The target is the epsilon subunit of F1 ATP synthase from Bacteroidales, and the sequence used here may represent a single domain of the protein. The binder is an antibody Fv, with each chain numbered sequentially rather than by an antibody scheme.

Target sequence: MKKSELQLNIISAEKKLFSGAVASVVIPGISGRFGVYPDHAPLISPLTEGDITYLENGTEKSLEVHGGIAEVNNGVVTICVI

Starting Fv: VH: QVQLQESGPGLVKPSETLSLTCTVSGFSFIIPILHWVRQAPGKGLEWLGVIFGEKYAFYNTPFTSRLTISVDTSKNQFSLKLSSVTAADTAVYYCARLSYTFDEHWGQGTLVTVSS VL: EIVLTQSPDFQSVTPKEKVTITCRASQSVRKSLHWYQQKPDQSPKLLIKHASKLASGIPSRFSGSGSGTDFTLTINSLEAEDAATYYCQQSKNIIFTFGQGTKLEIK

The two are predicted to dock like this:
């Protein structure tokens, strides 16, 4: 994994919805949407309903979610959705 | 078929700790996510909290100092502990897999009475 | 805390009639509002998700509407088995809450 990328994992109790390297991700946190980039400080945020958007190989992609939690740690972003 | 089963003592003394388990069968979690809800006799539903894996639990505000939710992922077994109980904690306790994207499942509920 | 207030608390109803139950949230929950049915001595059952989407296996006489703070559950032609208590529930944030419930009884 290059230092210019994040490892993004989007998972539910039932299945893995996305796993891959991304340049950035924007997450619908309970206090507002926020962006995560490489070298982002550790963070735990509950989610609201909204879209996760992420930049994979220059292409912006989107996934609708209905709540959950995001964990950011050492270049790894794990989003558990309800 | 997915089945949730609450178990634990039906009677707990005031000031002691209420301890329940919920065993999930017919379903293998990628990440364990489970909610607890209770209902006092003749009253409405009250959401207690949710757990996301073994690391993160979130509790309804009145319970943050007394409630612990945990999971043993190897057994698909969830636990609820509520400390310092009073008669106000008498209720039917449910575990539930709440989902607004996939199928939702509830246990049958177990009555816990807090009495001397 | 997001408080959900239902109306009415209780309603005595006749089969075949249209029944309307309302839920008002103390702050916007957008469309993250769900409706449950609970019969005596049973676990709650999801009826409507995301304000208006019918849950799997639920008869089409049930419908939901609204967004933001004001929501409605409608039973278009009441059947005897619809006698139950109905709850709204919000999932906007990680801390969920339920309304106080609306009990429907058959006349």
């Amino acid at each position: 994994m290059k230092k210019s990328e994040l490892q993004l994992n989007i998972i539910s109790a039932e299945k893995k919805l996305f796993s891959g390297a991304v340049a950035s991700v924007v997450i619908p946190g309970i206090s507002g949407r926020f962006g995560v980039y490489p070298d982002h400080a550790p963070l735990i945020s509950p989610l609201t309903e909204g879209d996760i958007t992420y930049l994979e190989n220059g292409t912006e992609k989107s996934l609708e979610v209905h709540g959950g939690i995001a964990e950011v740690n050492n270049g790894v972003v794990t989003i558990c959705v309800i | 078929q997915v089945q949730l089963q609450e178990s634990g003592p039906g009677l707990v003394k005031p000031s002691e700790t209420l301890s329940l388990t919920c065993t999930v069968s017919g379903f293998s979690f990628i990440i364990p996510i489970l909610h607890w809800v209770r209902q006092a006799p003749g009253k409405g539903l009250e959401w207690l909290g949710v757990i996301f894996g073994e690391k993160y639990a979130f509790y309804n505000t009145p319970f943050t100092s007394r409630l612990t939710i945990s999971v043993d992922t190897s057994k698909n077994q969830f636990s609820l502990k509520l400390s310092s109980v009073t008669a106000a904690d008498t209720a039917v306790y449910y575990c539930a897999r709440l989902s607004y994207t996939f199928d939702e499942h509830w246990g049958q509920g177990t009555l816990v009475t807090v009495s001397s | 805390e997001i408080v959900l207030t239902q109306s009415p608390d209780f309603q005595s109803v006749t089969p075949k009639e249209k029944v309307t139950i309302t839920c008002r949230a103390s702050q916007s929950v957008r469309k993250s509002l769900h409706w449950y049915q609970q019969k005596p001595d049973q676990s709650p059952k999801l009826l409507i998700k995301h304000a208006s989407k019918l849950a799997s296996g639920i008869p089409s006489r049930f419908s939901g509407s609204g967004s933001g703070t004001d929501f409605t559950l409608t039973i278009n032609s009441l059947e005897a088995e619809d006698a139950a208590t109905y709850y709204c529930q919000q999932s906007k944030n990680i801390i969920f809450t339920f309304g106080q419930g609306t009990k429907l009884e058959i006349k």

The site combines a loop, Ser12 to Lys16, with strands bearing both nonpolar residues (Ile11, Pro46, Ile69, Cys80, Ile82) and acidic ones (Glu49, Glu71). Binder residues are labelled VH or VL, and unlabelled residues belong to the target. Each variant is built on and compared with the baseline, the best design up to that point. All structures and binding outcomes are computed, and none is measured.

## Variant 1

The VH p.Ile30Val substitution is predicted to enhance affinity. In CDR-H1, valine keeps isoleucine's backbone hydrogen bond to Ala13 and its contacts with Glu14 and Lys15, while adding packing against Ile11 and Ala13. The shorter branched side chain may let the two loops fit more closely. The mutation enters the baseline.

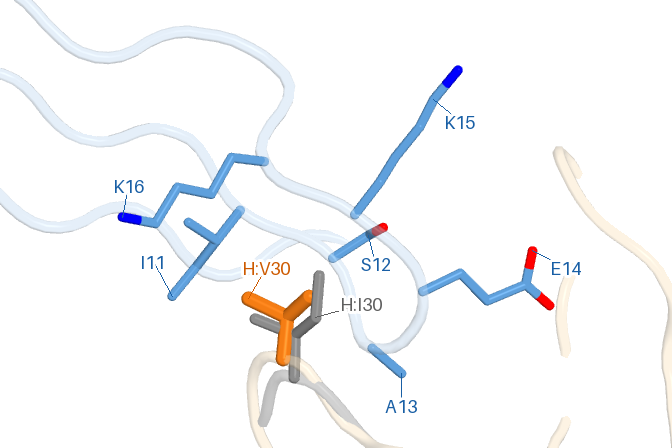
VH p.Ile30Val beside target Ile11 to Lys16, with the old side chain in gray, the new one in orange and target residues in blue. The close-ups each come from a single predicted structure, whose polar contacts are dashed; some don't hold up in repeat predictions, and the text doesn't count them.

## Variant 2

Introducing VH p.Phe29Tyr is expected to leave binding about the same. Either ring rests against Ala13 from CDR-H1, and the added hydroxyl finds no evident partner. The baseline keeps phenylalanine.

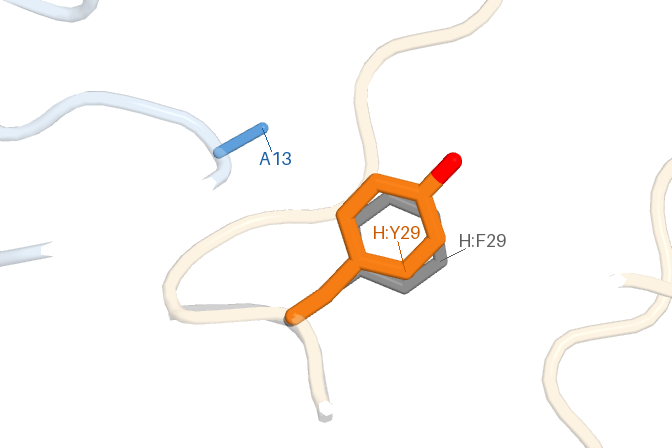
VH p.Phe29Tyr beside target Ala13.

## Variant 3

When modelled, VH p.Thr101Pro hurts binding. Threonine in CDR-H3 only grazes His66 and Ile82, whereas proline packs against His66, and VH Ser99 gains a hydrogen bond to Glu14. These gains do not explain the decline, although proline's restricted backbone may strain the loop. The mutation is dropped.

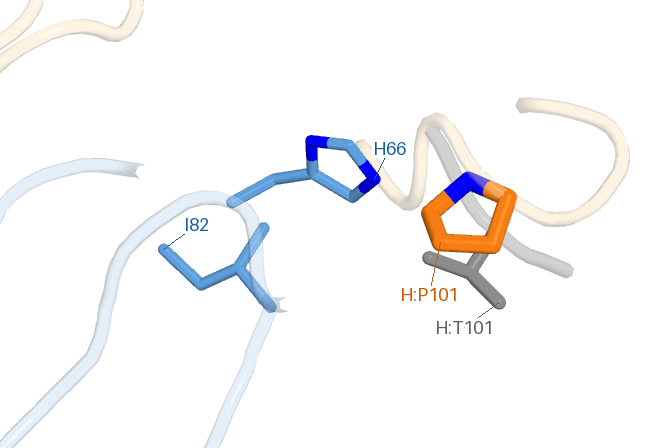
VH p.Thr101Pro beside target His66 and Ile82.

## Variant 4

Against the baseline, VH p.Arg97Tyr with VH p.Tyr100Lys wins on predicted binding. At VH 97 in CDR-H3, a salt bridge to Glu14 gives way to a hydrogen bond, with packing extended to Ala13. VH Lys100 reaches His66, whereas the tyrosine it replaces has no persistent contact. Moving the positive charge along the loop may suit this surface, but the comparison cannot separate the two mutations. Both are carried forward.

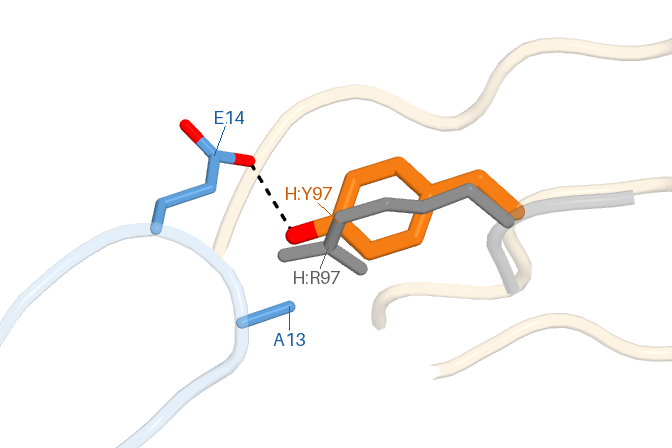
VH p.Arg97Tyr beside target Ala13 and Glu14.

## Variant 5

Together, VH p.Ile31Leu, VL p.Lys92Tyr and VL p.Ile95Phe enhance predicted affinity. In CDR-H1, VH Leu31 retains Cys80 but loses Ile11 in this model. In CDR-L3, two largely disengaged positions join the interface: VL Tyr92 lies against Thr48 and Glu49 and makes a backbone hydrogen bond to the latter, while VL Phe95 meets target Ile30 and Pro46.

Elsewhere, VL Asn93 reaches Thr48 and the backbone of VH Lys100 bonds to Glu14, although VH Val30 and VH Tyr97 lose packing with Ala13, and VH Tyr56 with Ile44. Closer engagement of CDR-L3 plausibly outweighs these losses. All three mutations enter the baseline, with their individual contributions unresolved.

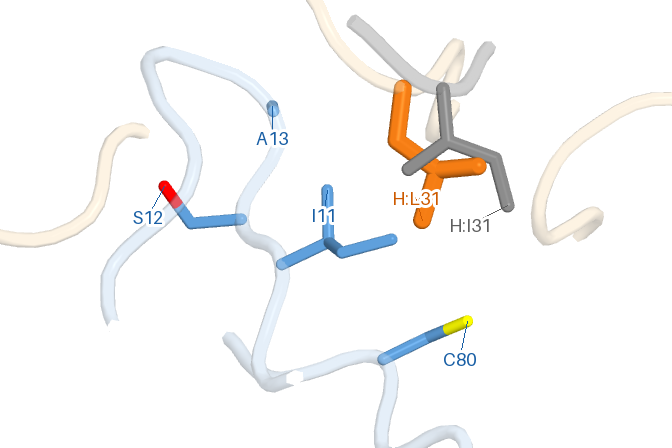
VH p.Ile31Leu beside target Ile11, Ser12, Ala13 and Cys80.

## Variant 6

Introducing VH p.Phe29Tyr with VH p.Phe58Asp is expected to lower binding sharply. In the baseline, VH Phe29 touches Ala13, and VH Phe58 in CDR-H2 covers Pro46 and Ile69. The variant cannot be placed reliably on the target, so its contacts are unknown. Since the tyrosine alone is neutral in variant 2, the likelier cause is a carboxylate facing a nonpolar patch. Neither mutation is kept.

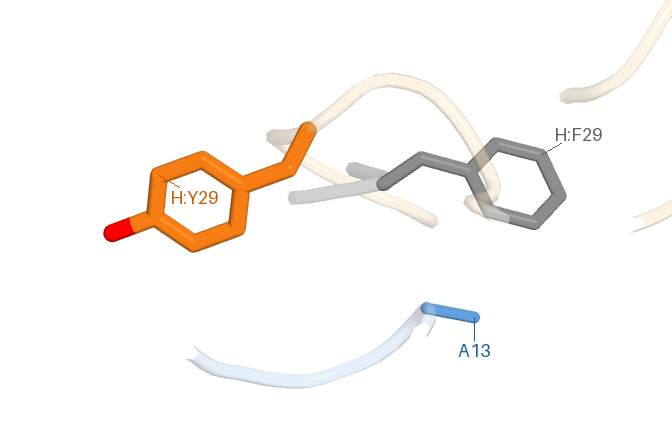
VH p.Phe29Tyr beside target Ala13, with the variant superimposed on the baseline pose.

## Variant 7

Modelled together, VH p.Leu31Val and VL p.Tyr92Gln neither help nor hurt binding. VH Val31 adds Ile11 and Ser12 to the Cys80 contact, while VL Gln92 loses packing with Glu49 but keeps the backbone bond to it and the contact with Thr48. Additional VH packing appears at Glu14, Ile44 and Ile82 without net benefit. Both positions may be tolerant, or their effects may cancel. The baseline stands.

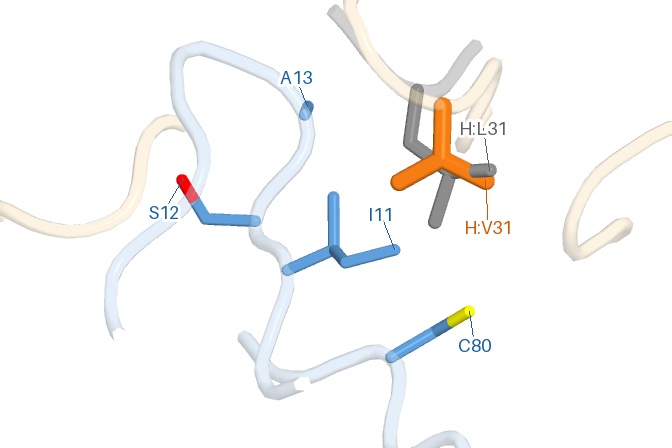
VH p.Leu31Val beside target Ile11, Ser12, Ala13 and Cys80.

## Variant 8

Against the baseline, VH p.Phe58Leu is predicted to win on binding. Leucine covers Pro46 and Ile69, as phenylalanine does, and the contact changes arise elsewhere. VL Ile94 gains a backbone hydrogen bond to Leu47 and packing with Ile82, while VH Phe52 loses packing with Ile82 and VL Arg30 with Glu49. A smaller hydrophobic residue may leave CDR-L3 room to settle against the strand. Leucine is carried forward.

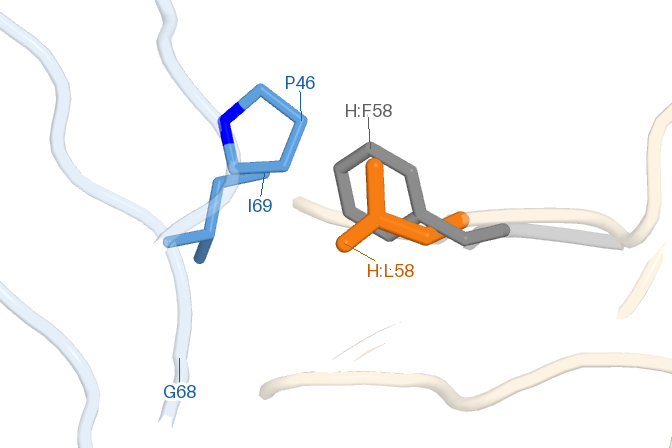
VH p.Phe58Leu beside target Pro46, Gly68 and Ile69.

## Variant 9

The VL p.Phe96Met substitution is neutral with respect to predicted affinity. Phenylalanine in CDR-L3 contacts Ile82, whereas the more flexible methionine has no lasting partner, which suggests that this contact contributes little. The baseline is unchanged.

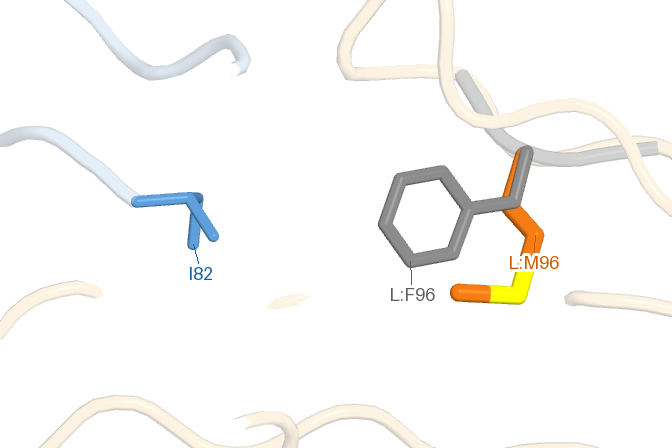
VL p.Phe96Met beside target Ile82.

## Variant 10

Introducing VH p.Phe29Ile with VH p.Val30Phe is expected to lower binding. VH Ile29 scarcely reaches Ala13, which the original ring contacts. VH Phe30 preserves valine's interactions and adds Ile11 and Lys16, but Glu14 loses its contacts with VH Phe27 and VH Lys100. Shifting aromatic bulk along CDR-H1 may disturb the fit around the target loop, though either mutation could be responsible. Both are discarded.

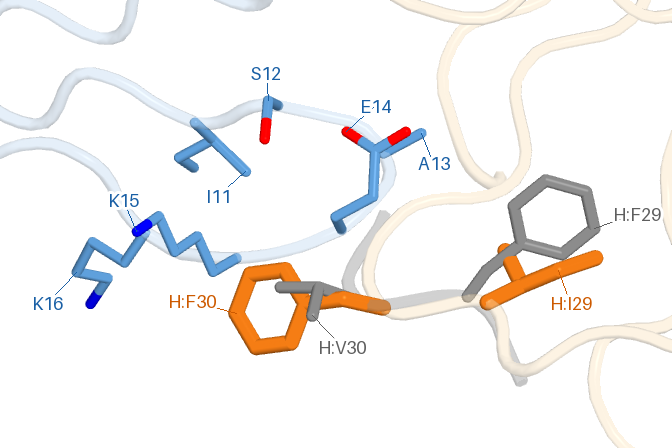
VH p.Val30Phe and VH p.Phe29Ile beside target Ile11 to Lys16.

## Variant 11

In combination, VH p.Phe29Leu, VH p.Leu98Met and VL p.Asn93Gly severely hurt modelled binding. VH Leu29 still meets Ala13, while VH Met98 in CDR-H3 loses leucine's marginal contacts with Glu14 and Ile82. In CDR-L3, asparagine's packing against Thr48 dwindles to glycine's light contact with Leu47 and Thr48. Glu14 gains VH Phe102 but again loses VH Phe27 and VH Lys100. Glycine may loosen its loop, yet the decline cannot be assigned to one mutation. None is retained.

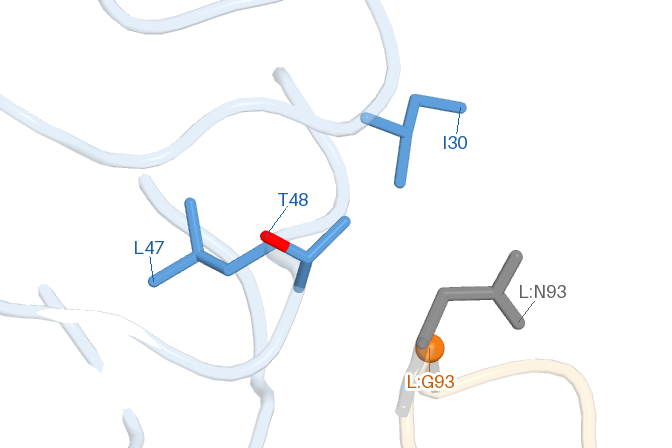
VL p.Asn93Gly beside target Ile30, Leu47 and Thr48.

## Variant 12

Against the baseline, VH p.Phe29Tyr with VH p.Leu58Phe loses heavily on predicted binding. VH Tyr29 keeps Ala13, but the restored VH Phe58 contacts Ile69 without Pro46. The hydrogen bonds from VL Ile94 to Leu47 and from VH Lys100 to Glu14 disappear, and new VH packing at Ala13, Ile44 and Ile82 does not compensate. This fits the proposed role of VH Leu58 in accommodating CDR-L3, although the tyrosine may also carry a cost here. The baseline stands.

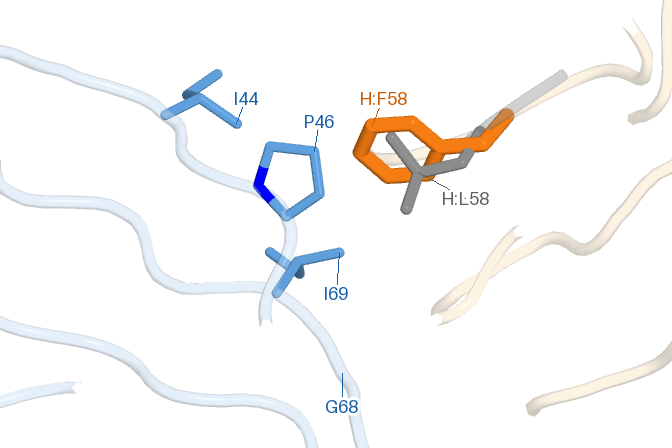
VH p.Leu58Phe beside target Ile44, Pro46, Gly68 and Ile69.

## Variant 13

The VL p.Tyr92Lys reversion has no clear effect on predicted affinity. Lysine loses Thr48 but retains both the packing and the backbone hydrogen bond with Glu49. Meanwhile, VH Lys100 exchanges packing with Glu14 for a hydrogen bond to the Glu64 backbone. The bond to Glu49 gained in variant 5 thus appears not to require tyrosine in this background. The reversion is not adopted.

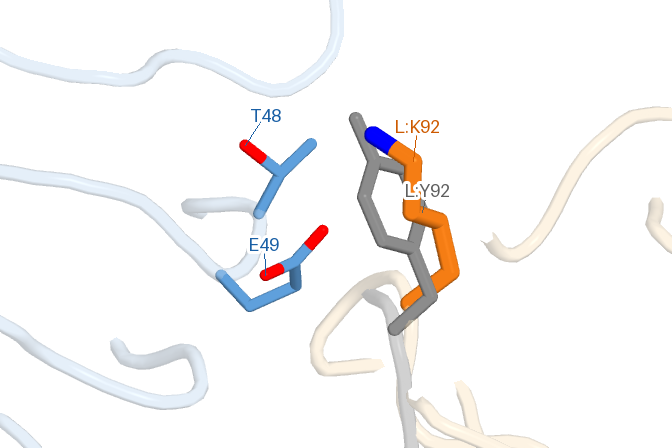
VL p.Tyr92Lys beside target Thr48 and Glu49.

## Variant 14

Introducing VH p.Phe29Tyr, VH p.Ser99Thr and VL p.Tyr92Leu is expected to lower binding. VH Tyr29 now only brushes Ala13, and VH Thr99 in CDR-H3 loses serine's faint contact with Glu14. VL Leu92 keeps the Glu49 interactions but not Thr48. Although VH Tyr97 regains Ala13, VH Lys100 releases Glu14 and VL Ile94 leaves Pro46. Threonine's branching may perturb CDR-H3, but it is not tested alone. All three mutations are dropped.

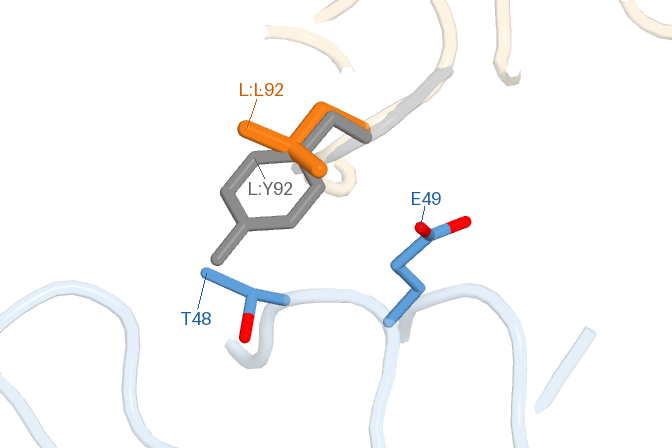
VL p.Tyr92Leu beside target Thr48 and Glu49.

## Variant 15

Modelled together, VH p.Val30Glu, VH p.Leu58Phe and VH p.Lys100Tyr hurt binding. VH Glu30 reproduces valine's contacts but brings a negative charge near Glu14. VH Tyr100 keeps the backbone bond to Glu14, bonds to the Glu64 backbone and spreads over Ser12, Leu17, Val81 and Ile82. Among other shifts, VH Phe58 again lacks Pro46, and the bond between VL Ile94 and Leu47 again disappears. That recurrence implicates VH 58 without isolating it, and the tyrosine's broad contacts do not rescue the combination. The baseline is retained.

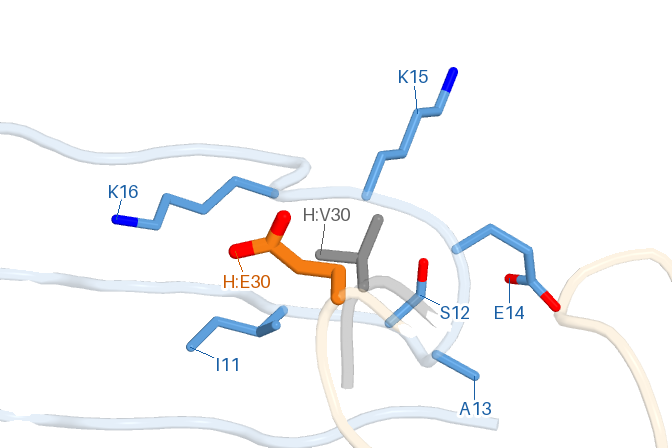
VH p.Val30Glu beside target Ile11 to Lys16.

## Variant 16

Against the baseline, VH p.Tyr97Arg is predicted to tie on binding. A salt bridge to Glu14 replaces tyrosine's hydrogen bond. Glu14 also gains VH Phe102 while losing VH Phe27 and VH Lys100, so those losses need not always be costly, perhaps because VH Leu31 here adds a backbone bond to Ser12. The tie indirectly points to VH Lys100 as the source of the gain in variant 4, although the background has since changed. Tyrosine stays.

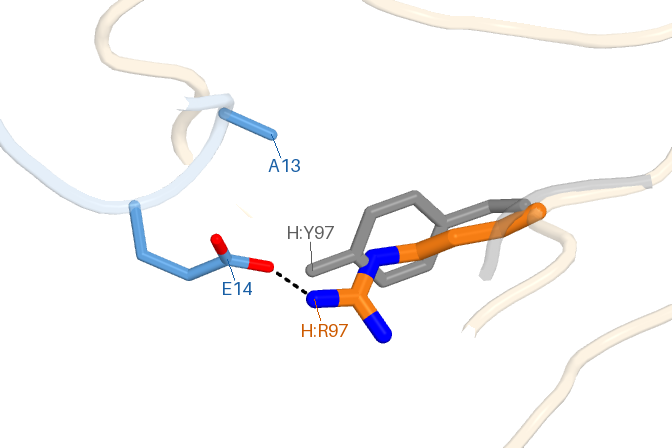
VH p.Tyr97Arg beside target Ala13 and Glu14.

## The resulting design

The best design overall is variant 8, which is predicted to bind far better than the starting Fv and has a confidently modelled interface. It carries p.Ile30Val, p.Ile31Leu, p.Phe58Leu, p.Arg97Tyr and p.Tyr100Lys in VH, with p.Lys92Tyr and p.Ile95Phe in VL.

Final Fv: VH: QVQLQESGPGLVKPSETLSLTCTVSGFSFVLPILHWVRQAPGKGLEWLGVIFGEKYALYNTPFTSRLTISVDTSKNQFSLKLSSVTAADTAVYYCAYLSKTFDEHWGQGTLVTVSS VL: EIVLTQSPDFQSVTPKEKVTITCRASQSVRKSLHWYQQKPDQSPKLLIKHASKLASGIPSRFSGSGSGTDFTLTINSLEAEDAATYYCQQSYNIFFTFGQGTKLEIK

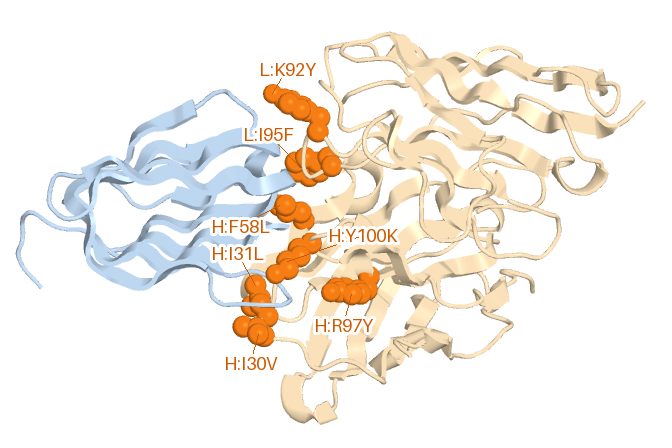
The final complex, with the target in pale blue, the binder in pale orange and side chains that differ from the start as orange spheres.

At the target loop, the predictions favor a compact hydrophobic residue at VH 30, with valine the best of those tried, and an aliphatic residue at VH 31 facing Ile11 and Cys80. Both positions form backbone bonds to Ala13 in the final model. Glu14 accepts either tyrosine or arginine as a hydrogen-bond donor at VH 97, while the support for lysine at VH 100 is indirect.

On the strands, the clearest predicted preference is for leucine at VH 58, over Pro46 and Ile69, accompanied by backbone bonds from VL 94 to Leu47 and from VL 92 to Glu49. VL Asn93 and VL Phe95 add packing, whereas VL 92 and VL 96 tolerate some change of side chain. VH Phe52 and VH Tyr56 cover Ile69 and Cys80, and VH Lys55 and VL Arg30 pair with Glu71 and Glu49 respectively, although these four binder positions are untested.

The predictions disfavor proline at VH 101 and phenylalanine at VH 58. On the weaker evidence of combined mutations, they also argue against aspartate at VH 58, bulky or acidic residues at VH 30, glycine at VL 93, and the replacements tried at VH 98 and VH 99. No variant altering VH Phe29 improves on its baseline. Overall, they favor side chains that cover the nonpolar patches while leaving the binder and target backbones room to pair.